Engineer: A phenylalanine on one target loop meets three separate parts of this nanobody. The target is a Thoeris anti-defense 2-like domain-containing protein.

Its sequence is: MTFSKAFEEVKHGKAMRLPQWNKDVSIKAQYPDEHSKMTAPYLYVESRFGRVPWKETNIELFSNDWEVVNDG

The starting nanobody is: ELQLVESGGGLVQAGGSLTVSCAASGRTSSIQAMGWSRQAPGKERELVAGITSGGSTDYADTVKGRFTISRDNAKNTLYLQMNSLKPEDTAMYYCAKLLRDRSGYLTYYWGQGTQVTVSG

The predicted pose of the binder on its target:
Amino acid sequence: MTFSKAFEEVKHGKAMRLPQWNKDVSIKAQYPDEHSKMTAPYLYVESRFGRVPWKETNIELFSNDWEVVNDG
Amino acid sequence: ELQLVESGGGLVQAGGSLTVSCAASGRTSSIQAMGWSRQAPGKERELVAGITSGGSTDYADTVKGRFTISRDNAKNTLYLQMNSLKPEDTAMYYCAKLLRDRSGYLTYYWGQGTQVTVSG
């Protein structure tokens, strides 16, 4: 699916990934709450070694190969 | 090309300490996260510790309180300090880093490993 379609699912609590990535690597959204230091939502990379803010590339944004996965 | 070379492995008595290192050379920009895994004979590779570019750390339950992951960005080197070593810690220790490949996709790059042997 397109990035746009996958991103809508991520806003609602799912995750998205590209098939080329290792299976443990995905993009999720973090939303601010009453206890959060963040003032705006952001996208992050989930990995076996931790979470980092996602710095996207044009190759990723223009890909039609996005997959939506459940956050479990 | 990113190259990872682990070092510092060896034979140590139970209860002892050892530091293993992972030196990176080549392309080191855009590293997102990095860490250590280990593989004992006849077992699958297991996660030991991870550290992010922002400094967040995490550990497998079997090593919490005994092992410390750290990094030196100036030397492009990842460390694992191992204290209170047990024979069960005997394994090949591998470092890995998550970064973007030449096509822009997120990819783990692995080293060749360093052997740690803990005698009881």

Analyst: That is target Phe49, which lies against binder Ala33 in CDR1, Leu47 in the framework, and Ala96 and Tyr108 in CDR3. Numbering is sequential along each chain and follows no antibody scheme. The structures, and whether binding rises or falls, are computed predictions that no measurement has confirmed.

Engineer: What does Asp58 to Asn do, in the binder's CDR2?

Analyst: Predicted affinity is higher, so the mutation is kept. Aspartate has no stable contact, while asparagine grazes target Arg48, Phe49 and Gly50. Its neutral amide can donate a hydrogen bond, which may suit that loop's backbone better.

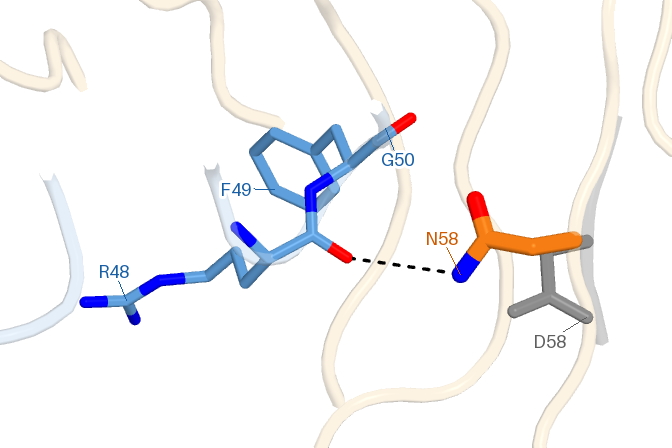
Binder Asp58 to Asn, with the old side chain gray, the new one orange, and target Arg48, Phe49 and Gly50 blue. Here and below, any dashes link polar atoms that lie close in one sampled model; a bond that most other predictions lack is treated as absent in the text.

Engineer: And Tyr108 to Arg, in CDR3?

Analyst: Predicted affinity is much lower, and tyrosine stays. It rests against target Asn22, Asp24, Val25, Arg48 and Phe49, hydrogen bonding to Asp24 and the Arg48 backbone. The variant has no reliable pose, so I can only infer that a flexible cation cannot replace that ring and hydroxyl.

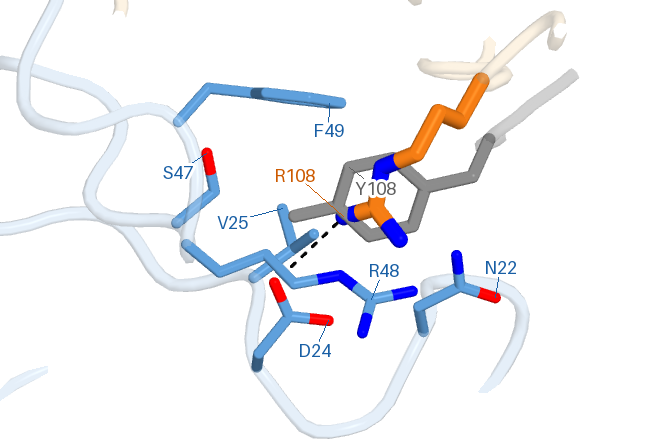
Binder Tyr108 to Arg, near target Asn22, Asp24, Arg48 and Phe49.

Engineer: What about Gly104 to Asn, also in CDR3?

Analyst: It gives higher predicted affinity and joins Asn58 in the best design so far. Glycine only brushes target Ile59 and Glu60, whereas asparagine contacts Thr57 and Ile59 and hydrogen bonds to Thr57. Binder Leu98 also reaches target Val25, and binder Leu106 forms a backbone hydrogen bond with target Asn22, although binder Tyr105 loses target Leu18. The new side chain may steady the whole loop.

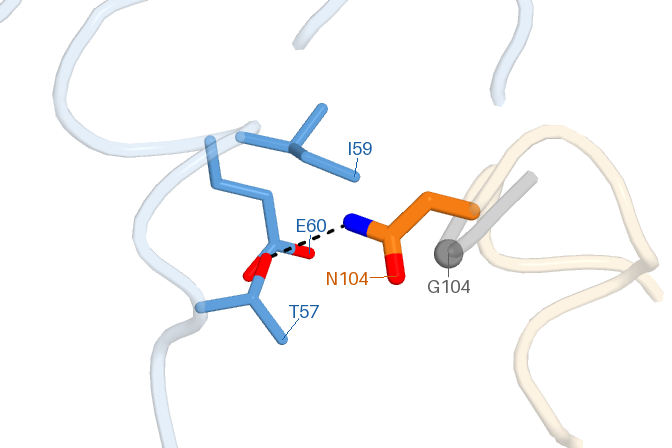
Binder Gly104 to Asn, beside target Thr57, Ile59 and Glu60.

Engineer: How does Asp101 to Glu fare in that loop?

Analyst: Much lower in predicted affinity, so it is dropped. Neither side chain holds a target contact, yet the Leu98 contact and both hydrogen bonds from the previous round disappear. Perhaps the shorter aspartate supports the shape of CDR3.

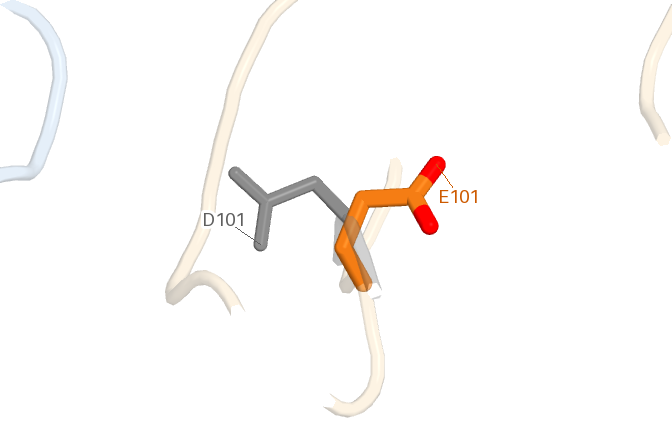
Binder Asp101 to Glu, with no target residue close enough to draw.

Engineer: What about Lys97 to Ala together with Arg100 to Tyr, both in CDR3?

Analyst: The pair lowers predicted affinity, and neither is kept. Lys97 has no steady contact, and alanine just skims target Phe49. Tyr100 retains arginine's contacts with target Thr57 and the Lys55 backbone, but trades the Glu60 salt bridge for hydrogen bonds to Trp54 and Glu60. The same three CDR3 interactions vanish again. Losing the charge pair could matter, but this round cannot separate the mutations.

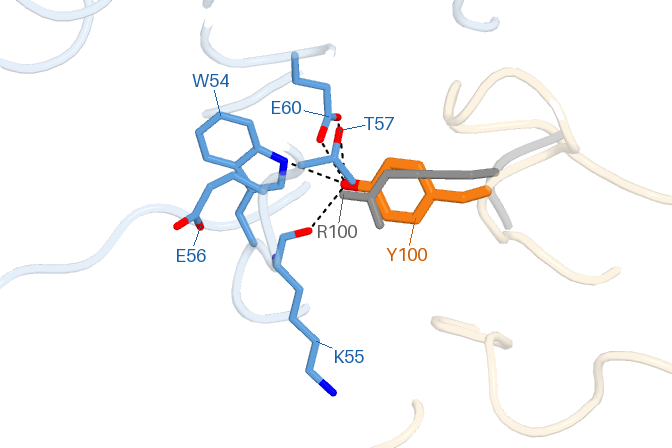
Binder Arg100 to Tyr, near target Trp54, Lys55, Thr57 and Glu60.

Engineer: And Thr52 to Val in CDR2, with Tyr105 to Leu in CDR3?

Analyst: Predicted affinity is lower, so both are set aside. Valine, similar in shape to threonine, preserves the packing against target Gly50 and Val52. Leucine keeps tyrosine's contact with target Gln20 but loses Trp21, and binder Leu106 loses its backbone bond. The contacts point toward position 105 without isolating it.

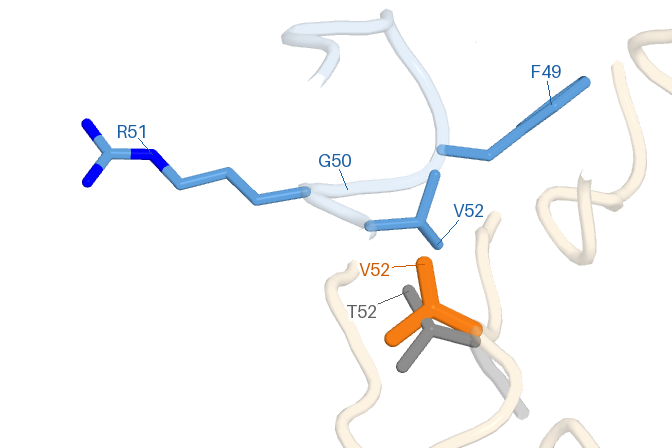
Binder Thr52 to Val, beside target Gly50, Arg51 and Val52.

Engineer: What does Tyr105 to Leu do alone?

Analyst: It too has lower predicted affinity than the best design so far, and Tyr105 stays. Contact with target Trp21 again goes, as do the binder's Leu98 contact and its Asn104 and Leu106 hydrogen bonds. A broad ring probably spans target Gln20 and Trp21 better. This could account for the previous round, though it does not prove the valine harmless.

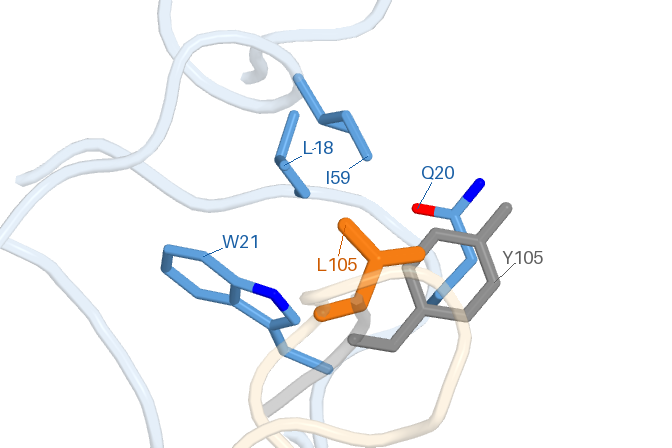
Binder Tyr105 to Leu, near target Leu18, Gln20, Trp21 and Ile59.

Engineer: And binder Thr52 to Gln?

Analyst: Predicted affinity is far lower, so threonine remains. Glutamine still meets target Gly50 and Val52, adding contact with Arg51 and a hydrogen bond to its backbone. However, binder Tyr105 loses target Trp21, and binder Asn58 loses a bond it makes to the target Phe49 backbone in the best design so far. The longer side chain may win local contacts by displacing others.

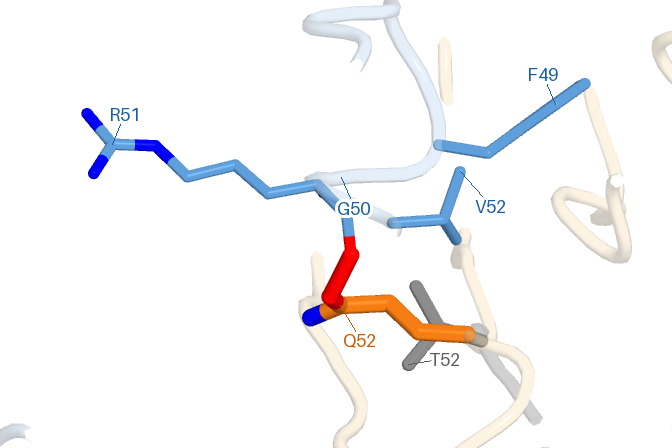
Binder Thr52 to Gln, alongside target Phe49, Gly50, Arg51 and Val52.

Engineer: What happens with Ala96 to Phe plus Tyr108 to His, in CDR3?

Analyst: Much lower predicted affinity, and neither carries forward. Both original residues touch target Phe49, and the variant cannot be placed with confidence. Phenylalanine may crowd that ring, while histidine may fall short of tyrosine's hydrogen bond partners. Either could be responsible.

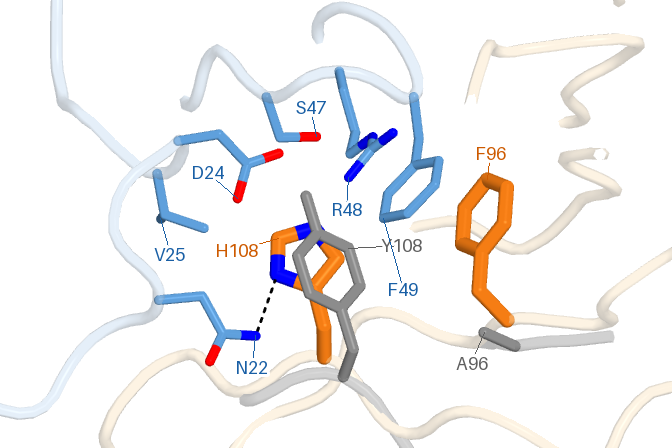
Binder Tyr108 to His and Ala96 to Phe, near target Asp24, Arg48 and Phe49.

Engineer: How about Ala33 to Glu, in CDR1?

Analyst: That makes predicted affinity much lower, so alanine stays. Its methyl group sits against target Phe49. No dependable pose emerges for glutamate, but burying a larger, charged group beside that ring would plausibly be costly.

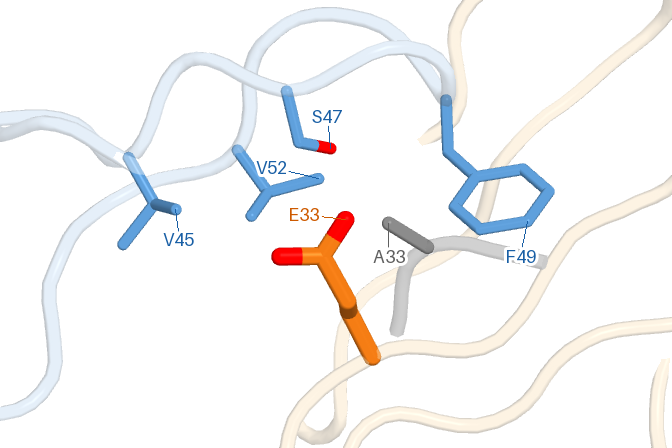
Binder Ala33 to Glu, near target Val45, Ser47, Phe49 and Val52.

Engineer: And Thr107 to Arg, in CDR3?

Analyst: Predicted affinity is essentially unchanged, and threonine is retained. It lightly touches target Asn22, whereas arginine hydrogen bonds to the target Gln20 backbone. The cost of ordering a long side chain may cancel that gain.

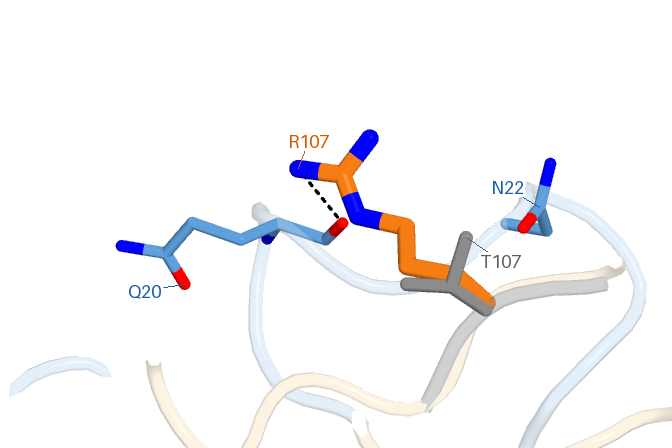
Binder Thr107 to Arg, beside target Gln20 and Asn22.

Engineer: What about Ala33 to Arg in CDR1, with Gly54 to Asp in CDR2?

Analyst: Together they give far lower predicted affinity and are discarded. The pose is uncertain. Binder Gly54 has no stable contact to lose, while arginine, like glutamate, would bring bulk and charge to target Phe49. That makes position 33 suspect, though the aspartate may contribute.

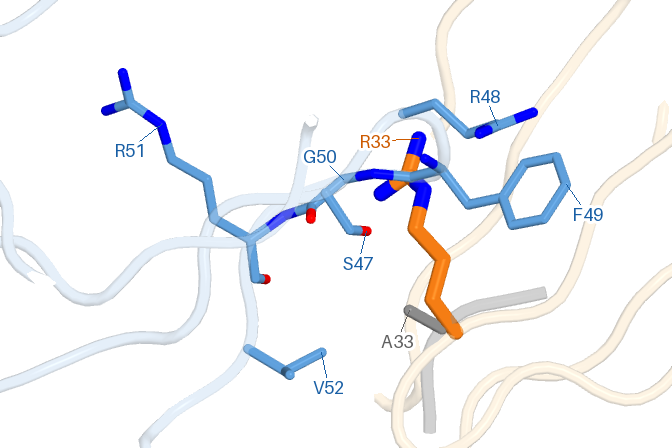
Binder Ala33 to Arg, laid onto the earlier design's pose near target Ser47, Phe49 and Val52.

Engineer: And binder Gly50 to Met, in CDR2?

Analyst: Predicted affinity is much lower, so glycine stays. It only grazes target Phe49, and the methionine variant has no trustworthy pose. Having no side chain may be glycine's contribution, leaving room for the target's ring.

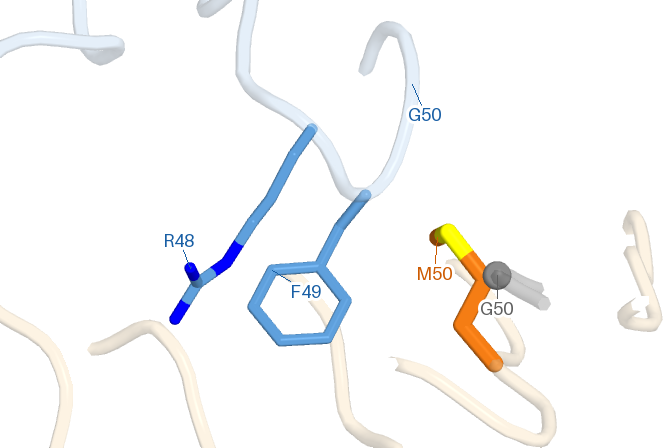
Binder Gly50 to Met, near target Arg48, Phe49 and Gly50.

Engineer: How does Tyr108 to Asn compare?

Analyst: It is far lower in predicted affinity and is not kept. No convincing pose is available. Asparagine can hydrogen bond, but is probably too short to bridge target Asp24 and the Arg48 backbone, and it offers Phe49 no ring.

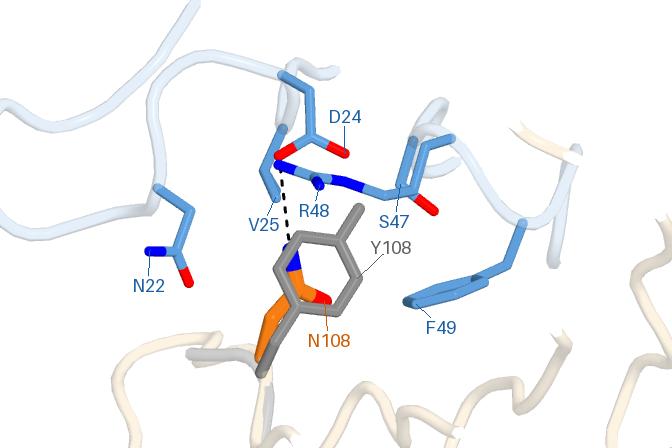
Binder Tyr108 to Asn, among target Asn22, Asp24, Arg48 and Phe49.

Engineer: What about Met34 to Val in CDR1, with Leu106 to Phe in CDR3?

Analyst: Predicted affinity is higher, and both enter the best design so far. Phenylalanine keeps leucine's contacts with target Trp21, Val25 and Val45 and the backbone bond to Asn22, and also reaches Trp54. Position 34 skims target Phe49 either way, while binder Ile31 gains target Val52. Fuller packing of the hydrophobic patch is a plausible reason, but neither mutation appears alone, so the credit belongs to the pair.

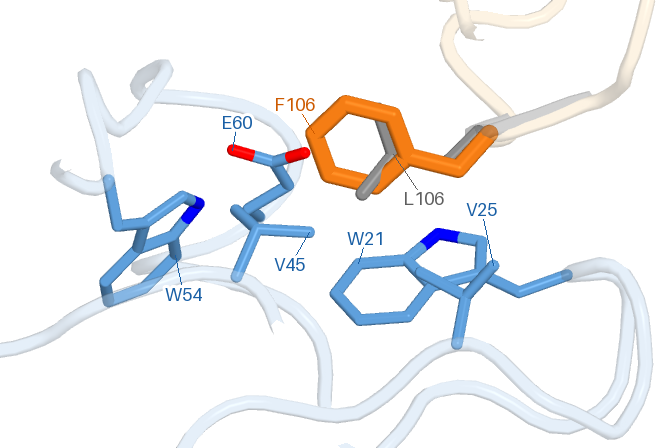
Binder Leu106 to Phe, among target Trp21, Val25, Val45 and Trp54.

Engineer: On that design, what does Arg100 to His do?

Analyst: It leaves predicted affinity much lower, so arginine stays. Histidine hydrogen bonds to target Glu60 but gives up the salt bridge, the Thr57 contact and the bond to the Lys55 backbone. Contacts shift elsewhere too. Together with the tyrosine variant, this suggests that the site favors arginine's reach and positive charge.

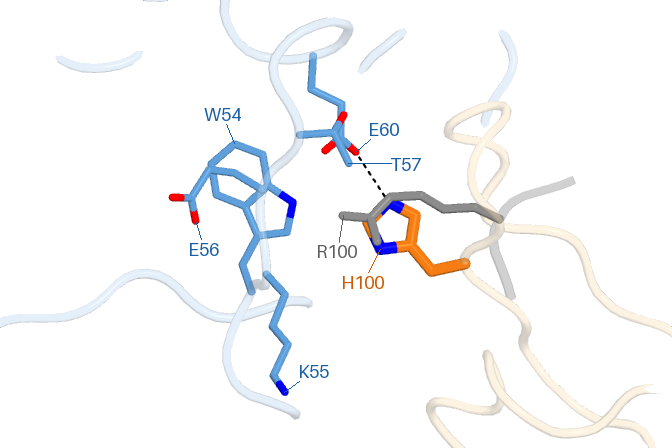
Binder Arg100 to His, near target Lys55, Thr57 and Glu60.

Engineer: And Phe106 to Pro?

Analyst: Predicted affinity is far lower, and proline is rejected. It touches target Trp21 and Val25 but loses Val45, Trp54 and the backbone bond with Asn22. Proline is smaller, restricts the backbone and lacks an amide hydrogen, so it probably harms both packing and loop geometry.

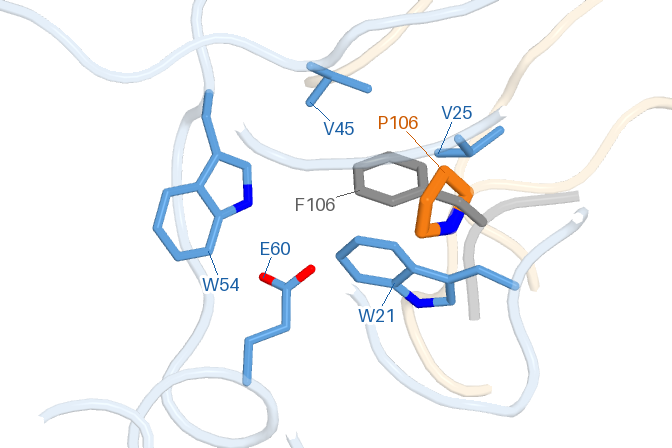
Binder Phe106 to Pro, near target Trp21, Val25, Val45 and Trp54.

Engineer: What about Phe106 to Tyr?

Analyst: That also gives much lower predicted affinity, so Phe106 remains. Tyrosine keeps the same partners, while binder Asn58 shifts its bond from the backbone of target Phe49 to that of Arg48. These contacts do not explain so large a drop. One possibility is the cost of burying a hydroxyl among hydrophobic residues.

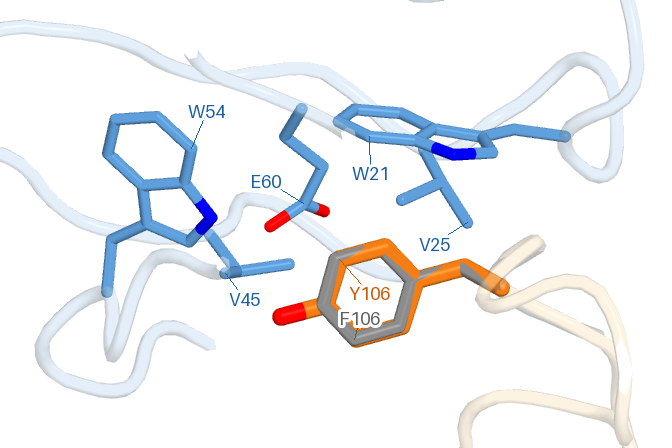
Binder Phe106 to Tyr, beside target Trp21, Val25, Val45 and Trp54.

Engineer: And Asn104 to Ile with Tyr108 to Ile?

Analyst: The predicted affinity comes out much lower, and neither is adopted. Ile104 keeps target Ile59 and bonds through its backbone to Gln20 and Trp21, but loses Thr57. Ile108 still touches target Asn22, Asp24 and Phe49, but loses Val25, Arg48 and all of tyrosine's hydrogen bonds. Nonpolar packing apparently cannot replace those polar links, though each mutation's share is unknown.

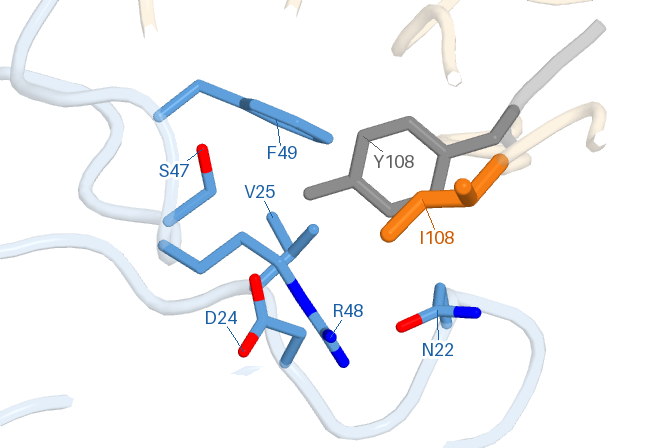
Binder Tyr108 to Ile, near target Asn22, Asp24, Val25, Arg48 and Phe49.

Engineer: Which design is best overall?

Analyst: The one combining Met34 to Val, Asp58 to Asn, Gly104 to Asn and Leu106 to Phe. Its predicted affinity is much higher than the starting design's, and its interface is modelled with confidence.

Its sequence is: ELQLVESGGGLVQAGGSLTVSCAASGRTSSIQAVGWSRQAPGKERELVAGITSGGSTNYADTVKGRFTISRDNAKNTLYLQMNSLKPEDTAMYYCAKLLRDRSNYFTYYWGQGTQVTVSG

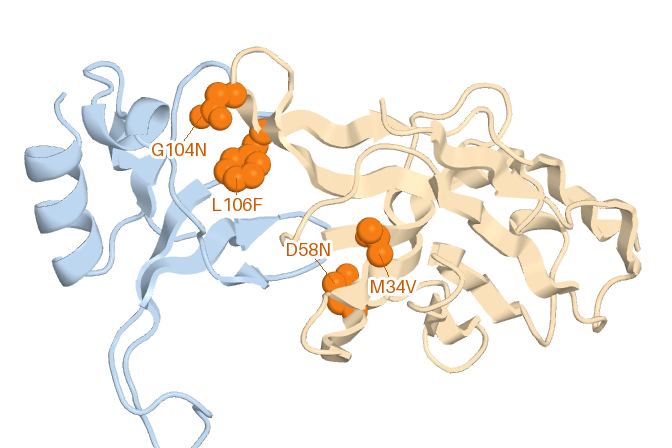
The whole final complex, with the target pale blue, the binder pale orange, and side chains that differ from the start as orange spheres.

Engineer: So what does this target want from a binder?

Analyst: The predictions favor an interface carried mainly by CDR3. Binder Tyr108 supplies a ring against target Phe49 and hydrogen bonds to Asp24 and the Arg48 backbone. Binder Phe106 sets a nonpolar ring among target Trp21, Val25, Val45 and Trp54. Binder Arg100 brings a long, positive side chain to target Glu60, binder Asn104 a small amide to target Thr57, and binder Tyr105 an aromatic face to target Gln20 and Trp21.

Along the target's Phe49 loop, they favor neutral Asn58 and compact Thr52 on the binder, with small residues at 33, 50 and, less certainly, 96. They argue against bulk or charge at those small positions, proline or tyrosine at 106, and replacing Tyr108 or Arg100. They also favor keeping binder Asp101, where even a slightly longer side chain is predicted to be costly without touching the target.